The target is a protein annotated as a plasmid stabilization system component, from the bacterial candidate phyla. The site spans its N-terminal strand and two neighbouring helices, where hydrophobic side chains lie among charged ones.

Target sequence: MLRIETTPRFERRLIAFLKSHPDLRERTRALIDRLAENPFDPHNKTHKLSGKLKEFWGVEIAWSYRIVFLLTDESVTLINIGSHDEVY

Starting antibody Fv: VH: QVQLVQSGAEVKKPGASVKVSCKASGYTFTDYYIHWVRQAPGQGLEWMGYIYPKDGNTKYHQNFKDRVTMTRDTSISTAYMELSRLRSDDTAVYYCARSPTKWTNVYSFQYWGQGTTVTVSS VL: DIVMSQSPSSLSASVGDRVTITCKSSQSYDEENPILFSLAWYQQKPGKSPKLLIYWGLLLASGVPDRFSGSGSGTDFTLTISSLQPEDFATYYCQQSKRGITFGQGTKLEIK

The two are predicted to dock like this:
Amino acid sequence: MLRIETTPRFERRLIAFLKSHPDLRERTRALIDRLAENPFDPHNKTHKLSGKLKEFWGVEIAWSYRIVFLLTDESVTLINIGSHDEVY
Amino acid sequence: QVQLVQSGAEVKKPGASVKVSCKASGYTFTDYYIHWVRQAPGQGLEWMGYIYPKDGNTKYHQNFKDRVTMTRDTSISTAYMELSRLRSDDTAVYYCARSPTKWTNVYSFQYWGQGTTVTVSS
Amino acid sequence: DIVMSQSPSSLSASVGDRVTITCKSSQSYDEENPILFSLAWYQQKPGKSPKLLIYWGLLLASGVPDRFSGSGSGTDFTLTISSLQPEDFATYYCQQSKRGITFGQGTKLEIK
């Protein structure tokens, strides 16, 4: 079981995202819980990022929206959330 | 279904100690923090501290840290809160509670025990 | 610790009414919503344990009907019940966990 950690920037972006997308609130909550259990759950469509984001992973909320996170042996640190263009 | 079942009511004299138990069921006990919250008669809610059952790590509110000890027994999925040197203003209902998520930086309480009334009378 | 001040202390309303309860924090850390992420709302009936309604200021807890909603920014936060039902008469508390953990003093919602 992995710890979920957040940054102040992620928290602000999460709140803005949830305000703008009320229909995705439950899906986002469930996704973050699944990241704690298994970041690589096939349902999540988790993928490693490239380029300047090569240390990070992306996971799909819905086909247009992502969470970006850093993964260690003990934790998932949530870095960013939003549309593909906003987070990459 | 997640349940937190607490030990029964206690009547104590000033200067004594009380140890309240909280038995968890319906989920993996070691995956979630257990918090302790009390409520004096006719008053609001006061957070006392937490324990993380996987490793036994604790954090106590400053008002209680010299009198409270929180422990657990993972073999029976049970958390404990012991409050020492009781005073009459420690009379309250004591609750154990669990968060809705596994998030370490979110302290909200989805599941609550039924409460344990502790009465401290001189 | 951050002091959370609720208003009103009590109110009377009828079934079907829209009800708004407010909670104000004693400090602001930033104009974005950092306290809102750490904000929760609870319902408590006499002799019962509190029930979580809203966390992250916005998310419905499991099993909570969608007539409940949370909002807010800066130091000002609200819980709204869009159409009051008989089972909603209770005391409501806000809670923050940004700096320590503190609860508002409560708002008693009574039937008119």
């Amino acid at each position: 079981m992995l710890r979920i950690e957040t940054t102040p920037r992620f928290e602000r972006r999460l709140i803005a995202f949830l305000k703008s997308h009320p229909d995705l609130r439950e899906r986002t909550r469930a996704l973050i819980d699944r990241l704690a259990e298994n970041p690589f759950d096939p349902h999540n469509k988790t993928h490693k990022l490239s380029g300047k984001l090569k240390e990070f992973w992306g996971v799909e909320i819905a086909w247009s929206y992502r969470i970006v996170f850093l993964l260690t042996d003990e934790s998932v640190t949530l870095i960013n959330i939003g549309s593909h263009d906003e987070v990459y | 279904q997640v349940q937190l079942v607490q030990s029964g009511a206690e009547v104590k004299k000033p200067g004594a100690s009380v140890k309240v138990s909280c038995k968890a069921s319906g989920y993996t006990f070691t995956d979630y923090y257990i918090h302790w919250v009390r409520q004096a008669p006719g008053q609001g809610l006061e957070w006392m501290g937490y324990i993380y059952p996987k490793d036994g790590n604790t954090k106590y509110h400053q008002n209680f840290k010299d009198r409270v000890t929180m422990t657990r027994d993972t073999s029976i999925s049970t958390a404990y809160m012991e409050l020492s040197r009781l005073r009459s203003d420690d009379t309250a209902v004591y609750y154990c509670a669990r968060s809705p998520t596994k998030w370490t930086n979110v302290y909200s309480f989805q599941y609550w025990g039924q409460g344990t009334t502790v009465t401290v009378s001189s | 610790d951050i002091v959370m001040s609720q208003s009103p202390s009590s109110l009377s309303a009828s079934v079907g009414d829209r009800v708004t309860i407010t909670c104000k924090s004693s400090q602001s850390y930033d104009e974005e919503n950092p306290i809102l992420f750490s904000l929760a709302w609870y319902q408590q009936k006499p002799g019962k344990s509190p029930k979580l309604l809203i966390y992250w200021g916005l998310l419905l807890a499991s099993g909570v009907p969608d007539r409940f909603s949370g909002s807010g920014s800066g130091t000002d936060f609200t819980l709204t019940i869009s159409s009051l039902q008989p089972e909603d008469f209770a005391t409501y508390y806000c809670q923050q966990s940004k700096r320590g953990i503190t609860f508002g003093q409560g708002t008693k919602l009574e039937i008119k």

Every structure and every effect on binding here was computed, and none was measured. Antibody residues carry H: or L: for the heavy or light chain, and residues without a prefix belong to the target. Numbering runs sequentially along each chain and follows no antibody scheme.

In the starting design, CDR-H3 lay along the target's N-terminal stretch, from Met1 to Thr6. CDR-L1 covered the first helix around Glu11, Leu14 and Ile15, while CDR-L2 reached from Leu14 and Leu18 across to Arg29. Each variant was made from the best design so far and compared with it.

The variant L:N33S, in CDR-L1, outperformed the starting design in silico and was carried forward. The asparagine had made no consistent contact, whereas the serine sat against Pro8 and Glu11 and hydrogen-bonded to the latter. A small hydroxyl side chain probably fitted the start of this helix better than an amide, while giving the glutamate a suitable donor.

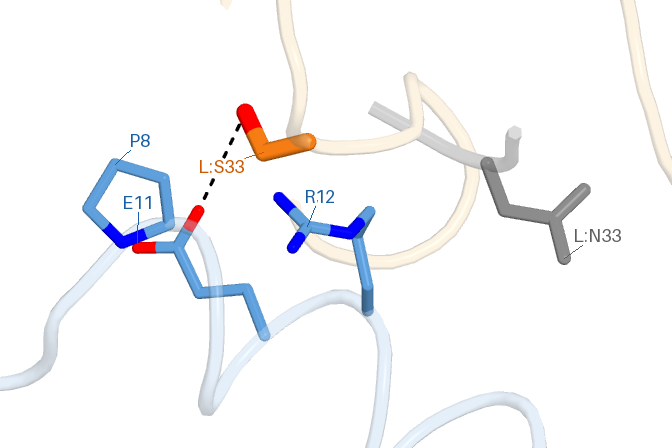
L:N33S with the old binder overlaid on the new pose, showing the old side chain in gray, the new one in orange, and target Pro8, Glu11 and Arg12 in blue. Throughout, dashed lines are the polar contacts of just the one model drawn; the text goes by what most predictions agree on, which may be fewer bonds.

With L:L58N, in CDR-L2, the antibody was predicted to bind more weakly, so the leucine stayed. It had rested against Ile15, Leu18 and Lys19, and the asparagine held on to none of them. The hydrogen bond from L:Ser33 also went, along with the contacts of L:Leu36 with Ile15 and L:Tyr55 with Arg29. A polar amide seemed a poor cover for this largely nonpolar helix face.

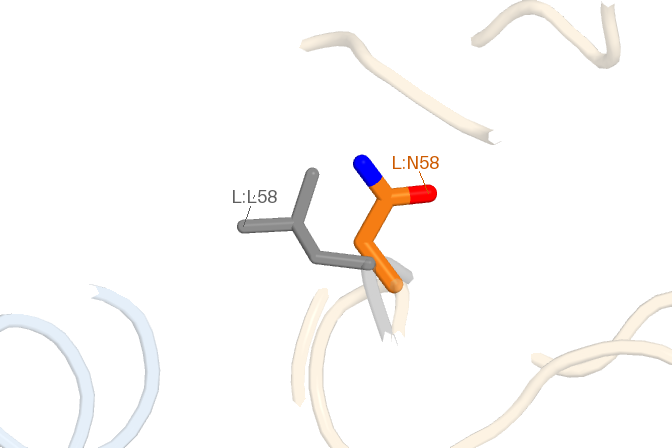
L:L58N with the old binder overlaid on the new pose and no target residue near enough to draw.

L:L59E, one position along, made binding far less likely by the model and was dropped. The leucine had lain among Leu18, Arg25 and Arg29. The glutamate variant could not be placed reliably on the target, so its contacts were unknown. Although nearby arginines might seem to invite an acid, the position probably needed a hydrocarbon surface against Leu18 and the aliphatic stems of those arginines.

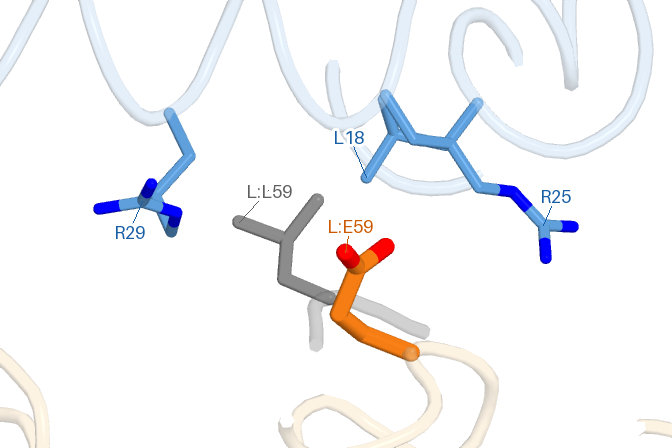
L:L59E with target Leu18, Arg25 and Arg29.

The CDR-L1 variant L:L36D was expected to be a weaker binder and was set aside. Where leucine had packed against Ile15, aspartate only grazed Ile15 and Lys19. Elsewhere, L:Lys98 gained a salt bridge to Glu11 and L:Tyr55 lost touch with Arg29. The new ion pair apparently did not make up for putting a short, charged group beside an isoleucine.

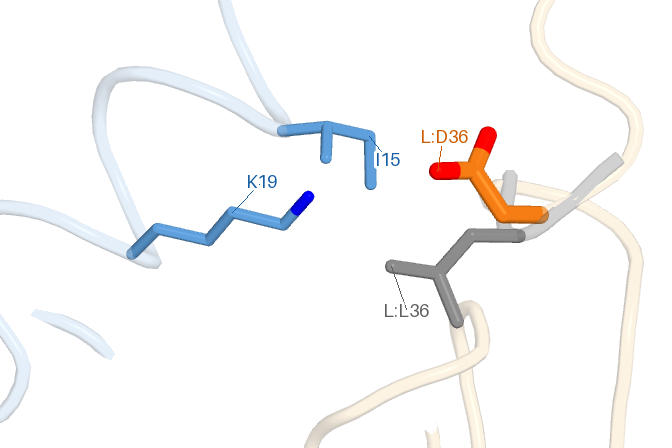
L:L36D with target Ile15 and Lys19.

The framework change L:Y55T left predicted binding about the same, and the tyrosine was retained. Its ring had leaned on Arg29, while the shorter threonine had no lasting contact, and L:Leu59 also slipped off Leu18. The tyrosine's contact therefore seemed to contribute little, a reminder that touching the target does not always make a residue important.

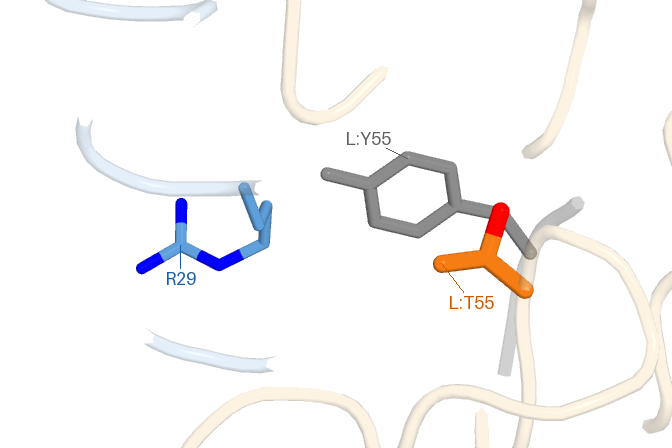
L:Y55T with target Arg29.

In CDR-H3, H:W103M was predicted to bind much more tightly and became the best design so far. In the preceding design the tryptophan had touched only Ile4, but methionine reached Ile4, Thr6 and Ile32. Next door, H:Thr104 gained a main-chain hydrogen bond with the backbone of Ile4. The slim, flexible side chain plausibly settled between strand and helix more easily than a rigid indole, letting the loop pair with the strand.

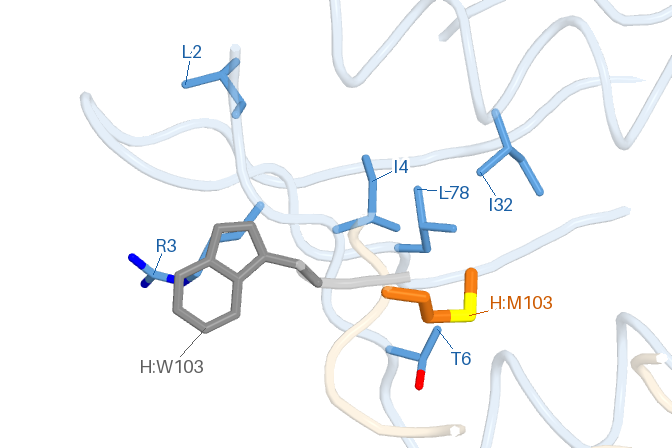
H:W103M with target Leu2, Arg3, Ile4, Thr6, Ile32 and Leu78.

H:F29D, in CDR-H1, performed about the same in silico as the best design so far and was not adopted. Neither phenylalanine nor aspartate engaged the target consistently, which fitted the neutral result. A phenylalanine here commonly supports the loop's fold in antibodies, so unchanged predicted binding did not establish that the change was harmless to stability.

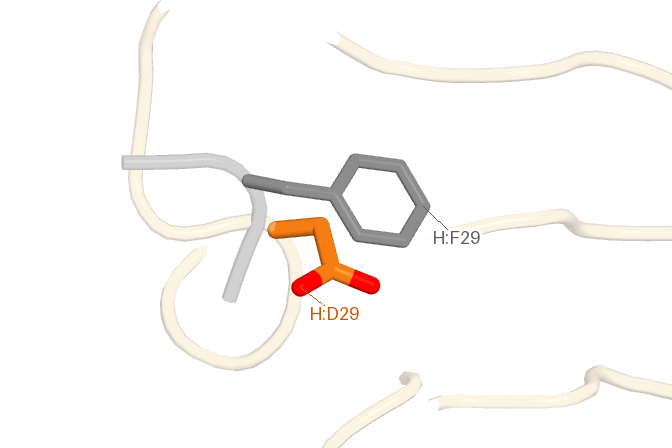
H:F29D, with no target residue close enough to show.

On the background that now included H:Met103, L:L58N underperformed by a wide margin in silico and was discarded. The leucine's contact with Leu18 gave way to glancing approaches to Lys19 and Arg25. Both L:Tyr55 and L:Leu59 came off Arg29, and L:Ser33 no longer packed against Glu11, although H:Lys102 picked up Asp33. On both backgrounds, losing this hydrophobic side chain appeared to loosen the light chain's wider hold.

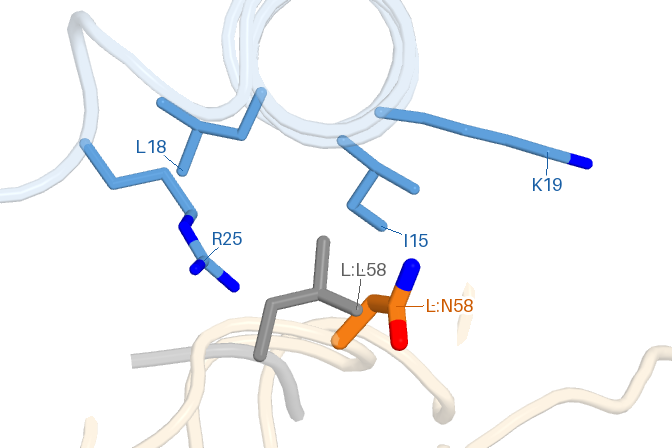
L:L58N with target Ile15, Leu18, Lys19 and Arg25.

The CDR-H3 variant H:N105D was expected to be a much weaker binder, and the asparagine remained. Its hydrogen bond to Thr6 vanished, and the aspartate found no stable partner. H:Met103 also lost Thr6, and L:Ser33 lost its packing against Glu11. Aspartate has nearly the same shape as asparagine, so the likely causes were the missing amide donor and a new negative charge in the neighbourhood of Glu5 and Glu11.

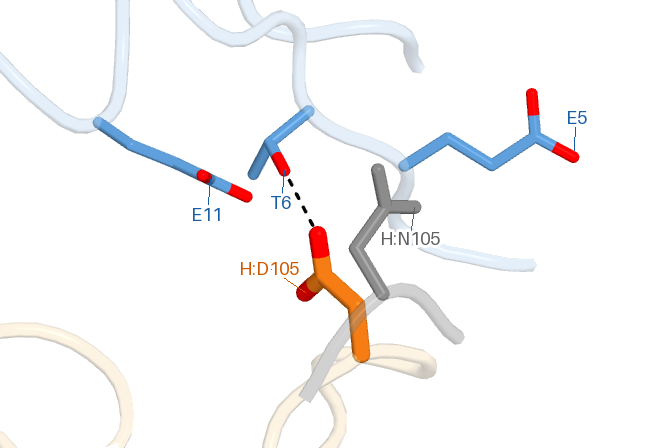
H:N105D with target Glu5, Thr6 and Glu11.

By the model, L:S33D was less likely to bind, so serine was kept. Aspartate still touched Pro8, but the hydrogen bond to Glu11 was replaced by a close approach of like charges. The main-chain pairing of H:Thr104 with Ile4 was lost too. Repulsion from the glutamate was a reasonable explanation, consistent with this position preferring a small, neutral donor.

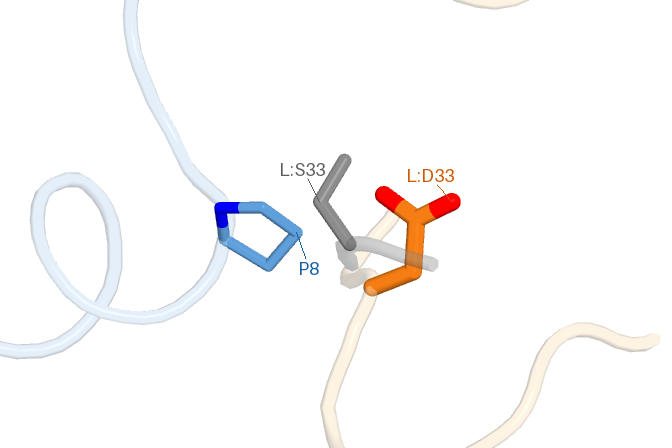
L:S33D with target Pro8, the old binder overlaid on the new pose.

For L:F37Q, in CDR-L1, the prediction was far weaker binding, and the change was rejected. The phenylalanine had covered Glu11, Leu14 and Ile15, in the middle of the first helix. With glutamine there was no dependable bound structure to inspect. The broad nonpolar ring presumably served as an anchor that a flexible, polar side chain could not replace.

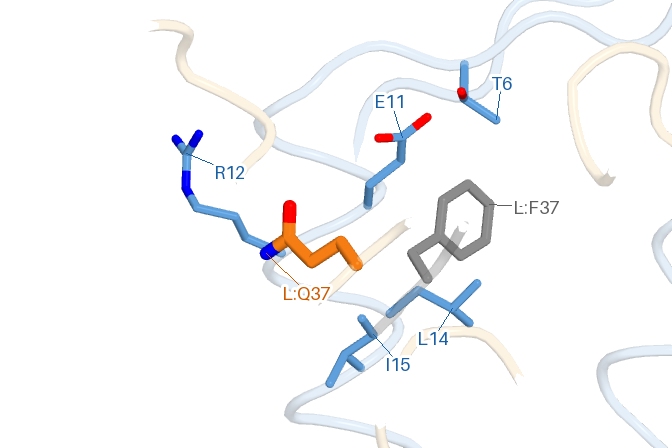
L:F37Q with target Thr6, Glu11, Arg12, Leu14 and Ile15.

L:L36V underperformed in silico and was not carried forward. Valine touched Ile15 as leucine had, and the visible loss lay elsewhere, in the packing of L:Ser33 against Glu11. The contacts explained this only partly. A shorter side chain that branches close to the backbone may have altered how CDR-L1 sat on the helix.

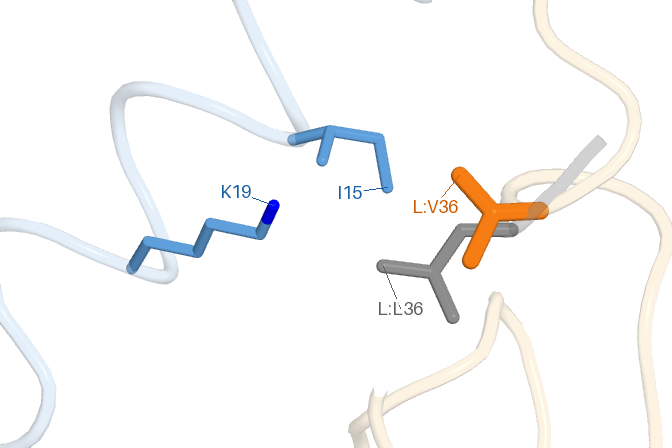
L:L36V with target Ile15 and Lys19.

The variant L:L59V was predicted to bind more weakly, leaving the best design so far unchanged. Valine kept Arg25 but no longer reached Leu18 or Arg29, and L:Ser33 stopped packing against Glu11. Taken with the larger penalty for glutamate, this suggested that the position needed both nonpolar character and the length of leucine to bridge the helices.

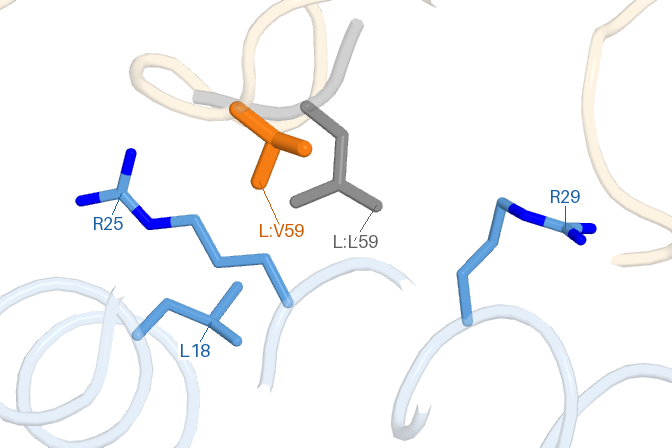
L:L59V with target Leu18, Arg25 and Arg29.

H:K102R, in CDR-H3, was expected to be a stronger binder and became the best design so far. In the preceding design, lysine had touched only Met1. Arginine lay against Met1, Leu2, Arg3 and Ala36, hydrogen-bonded to the backbone of Met1 and Leu2, and paired its own main chain with that of Ile4. Since the charge was unchanged, the benefit probably came from the flat guanidinium group, which offers more surface and more donors for backbone carbonyls.

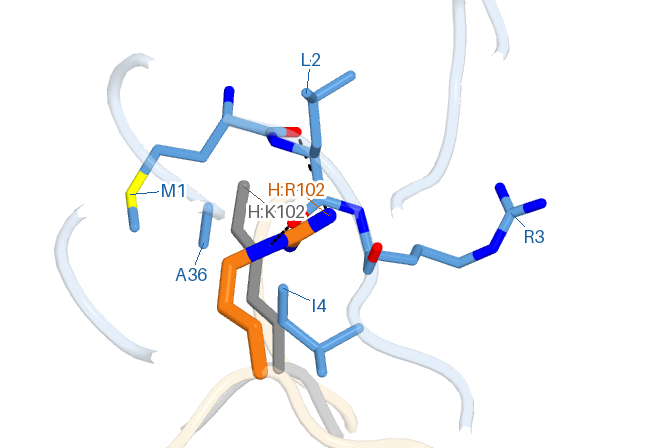
H:K102R with target Met1, Leu2, Arg3, Ile4 and Ala36.

With L:G57A, in CDR-L2, the design was far less likely to bind by the model, and glycine stayed. Neither residue had a persistent target contact, so direct contacts did not explain the result. In the other chain, H:Arg102 gave up its hydrogen bonds to Met1 and Leu2 and its packing against Leu2, and formed a salt bridge with Asp33. Glycine allows backbone angles that strain other residues, so alanine may have distorted the turn and shifted the binder.

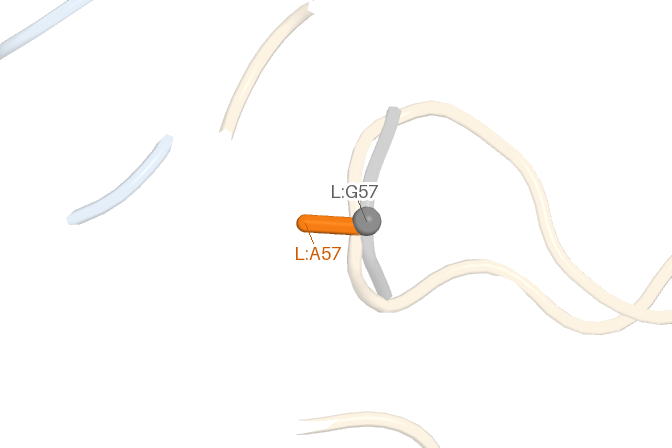
L:G57A, with no target residue within drawing distance.

The CDR-H3 change H:T104M greatly underperformed in silico and was dropped. Methionine preserved the contact with Arg3 and the main-chain pairing with Ile4, but it could not reproduce the hydrogen bond from the threonine hydroxyl to the Ile4 backbone. H:Arg102 also left Leu2 and lost its bond to Met1, while H:Asn105 gained one to Glu11. The strand edge seemed to call for a compact polar residue here, even though methionine had suited the adjacent position.

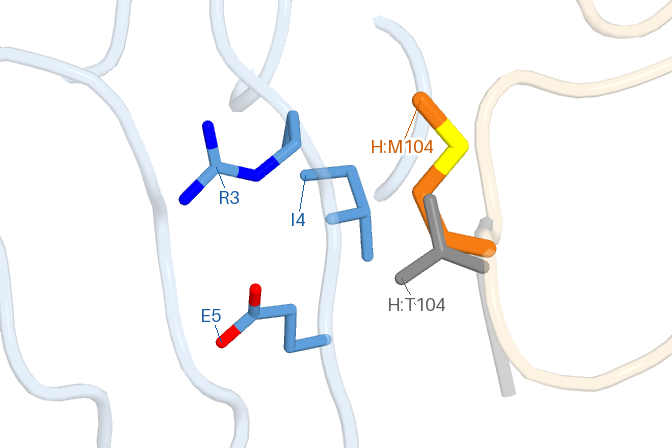
H:T104M with target Arg3, Ile4 and Glu5.

Weaker binding was predicted for L:L36Y, and leucine was retained. Tyrosine still met Ile15, so the local contacts offered no clear reason. Farther away, H:Arg102 traded its hydrogen bonds to Met1 and Leu2, and its packing against Leu2, for hydrogen bonds and a salt bridge with Asp33. The bulkier ring may have nudged the whole pose. With aspartate and valine also disfavored, both size and hydrophobicity appeared to matter here.

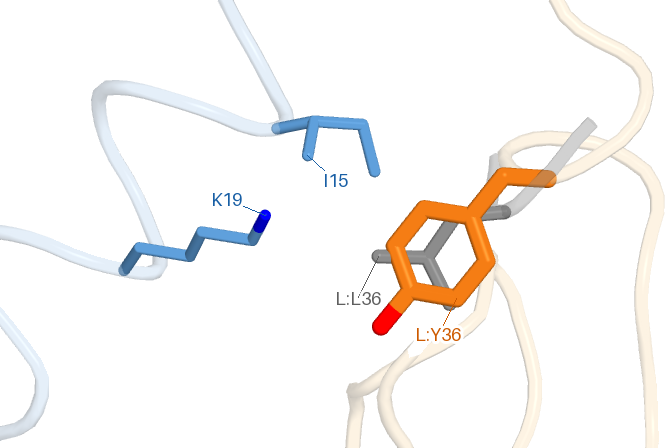
L:L36Y with target Ile15 and Lys19.

The best design overall was L:N33S + H:W103M + H:K102R, which was predicted to bind far more tightly than the starting design and had a confidently modelled interface.

Final sequence: VH: QVQLVQSGAEVKKPGASVKVSCKASGYTFTDYYIHWVRQAPGQGLEWMGYIYPKDGNTKYHQNFKDRVTMTRDTSISTAYMELSRLRSDDTAVYYCARSPTRMTNVYSFQYWGQGTTVTVSS VL: DIVMSQSPSSLSASVGDRVTITCKSSQSYDEESPILFSLAWYQQKPGKSPKLLIYWGLLLASGVPDRFSGSGSGTDFTLTISSLQPEDFATYYCQQSKRGITFGQGTKLEIK

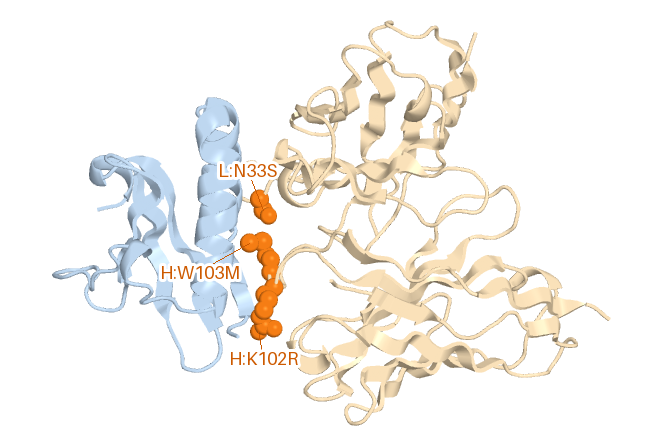
The whole final complex, with the target in pale blue, the binder in pale orange, and the side chains that differ from the start as orange spheres.

Along the target's N-terminal strand, the predictions favored a CDR-H3 that hydrogen-bonded to the exposed backbone. That meant arginine at H:102 for Met1 and Leu2, a flexible hydrophobic methionine at H:103 against Ile4 and Thr6, a threonine hydroxyl at H:104, and a neutral amide at H:105 for Thr6. Across the helices, they favored a closely fitted nonpolar surface made of L:Phe37, L:Leu36, L:Leu58 and L:Leu59, covering Leu14, Ile15 and Leu18. A small donor at L:33 suited Glu11, and glycine was preferred at L:57, while L:55 and H:29 tolerated the changes tried.

The things to avoid, by these predictions, were polar or charged replacements in that hydrophobic patch, acids at L:33 or H:105, and extra bulk at L:57, H:103 or H:104. Even swapping leucine for valine at L:36 or L:59, or for tyrosine at L:36, lowered predicted binding, so the helical face appeared to need the matching shape as well as nonpolar chemistry.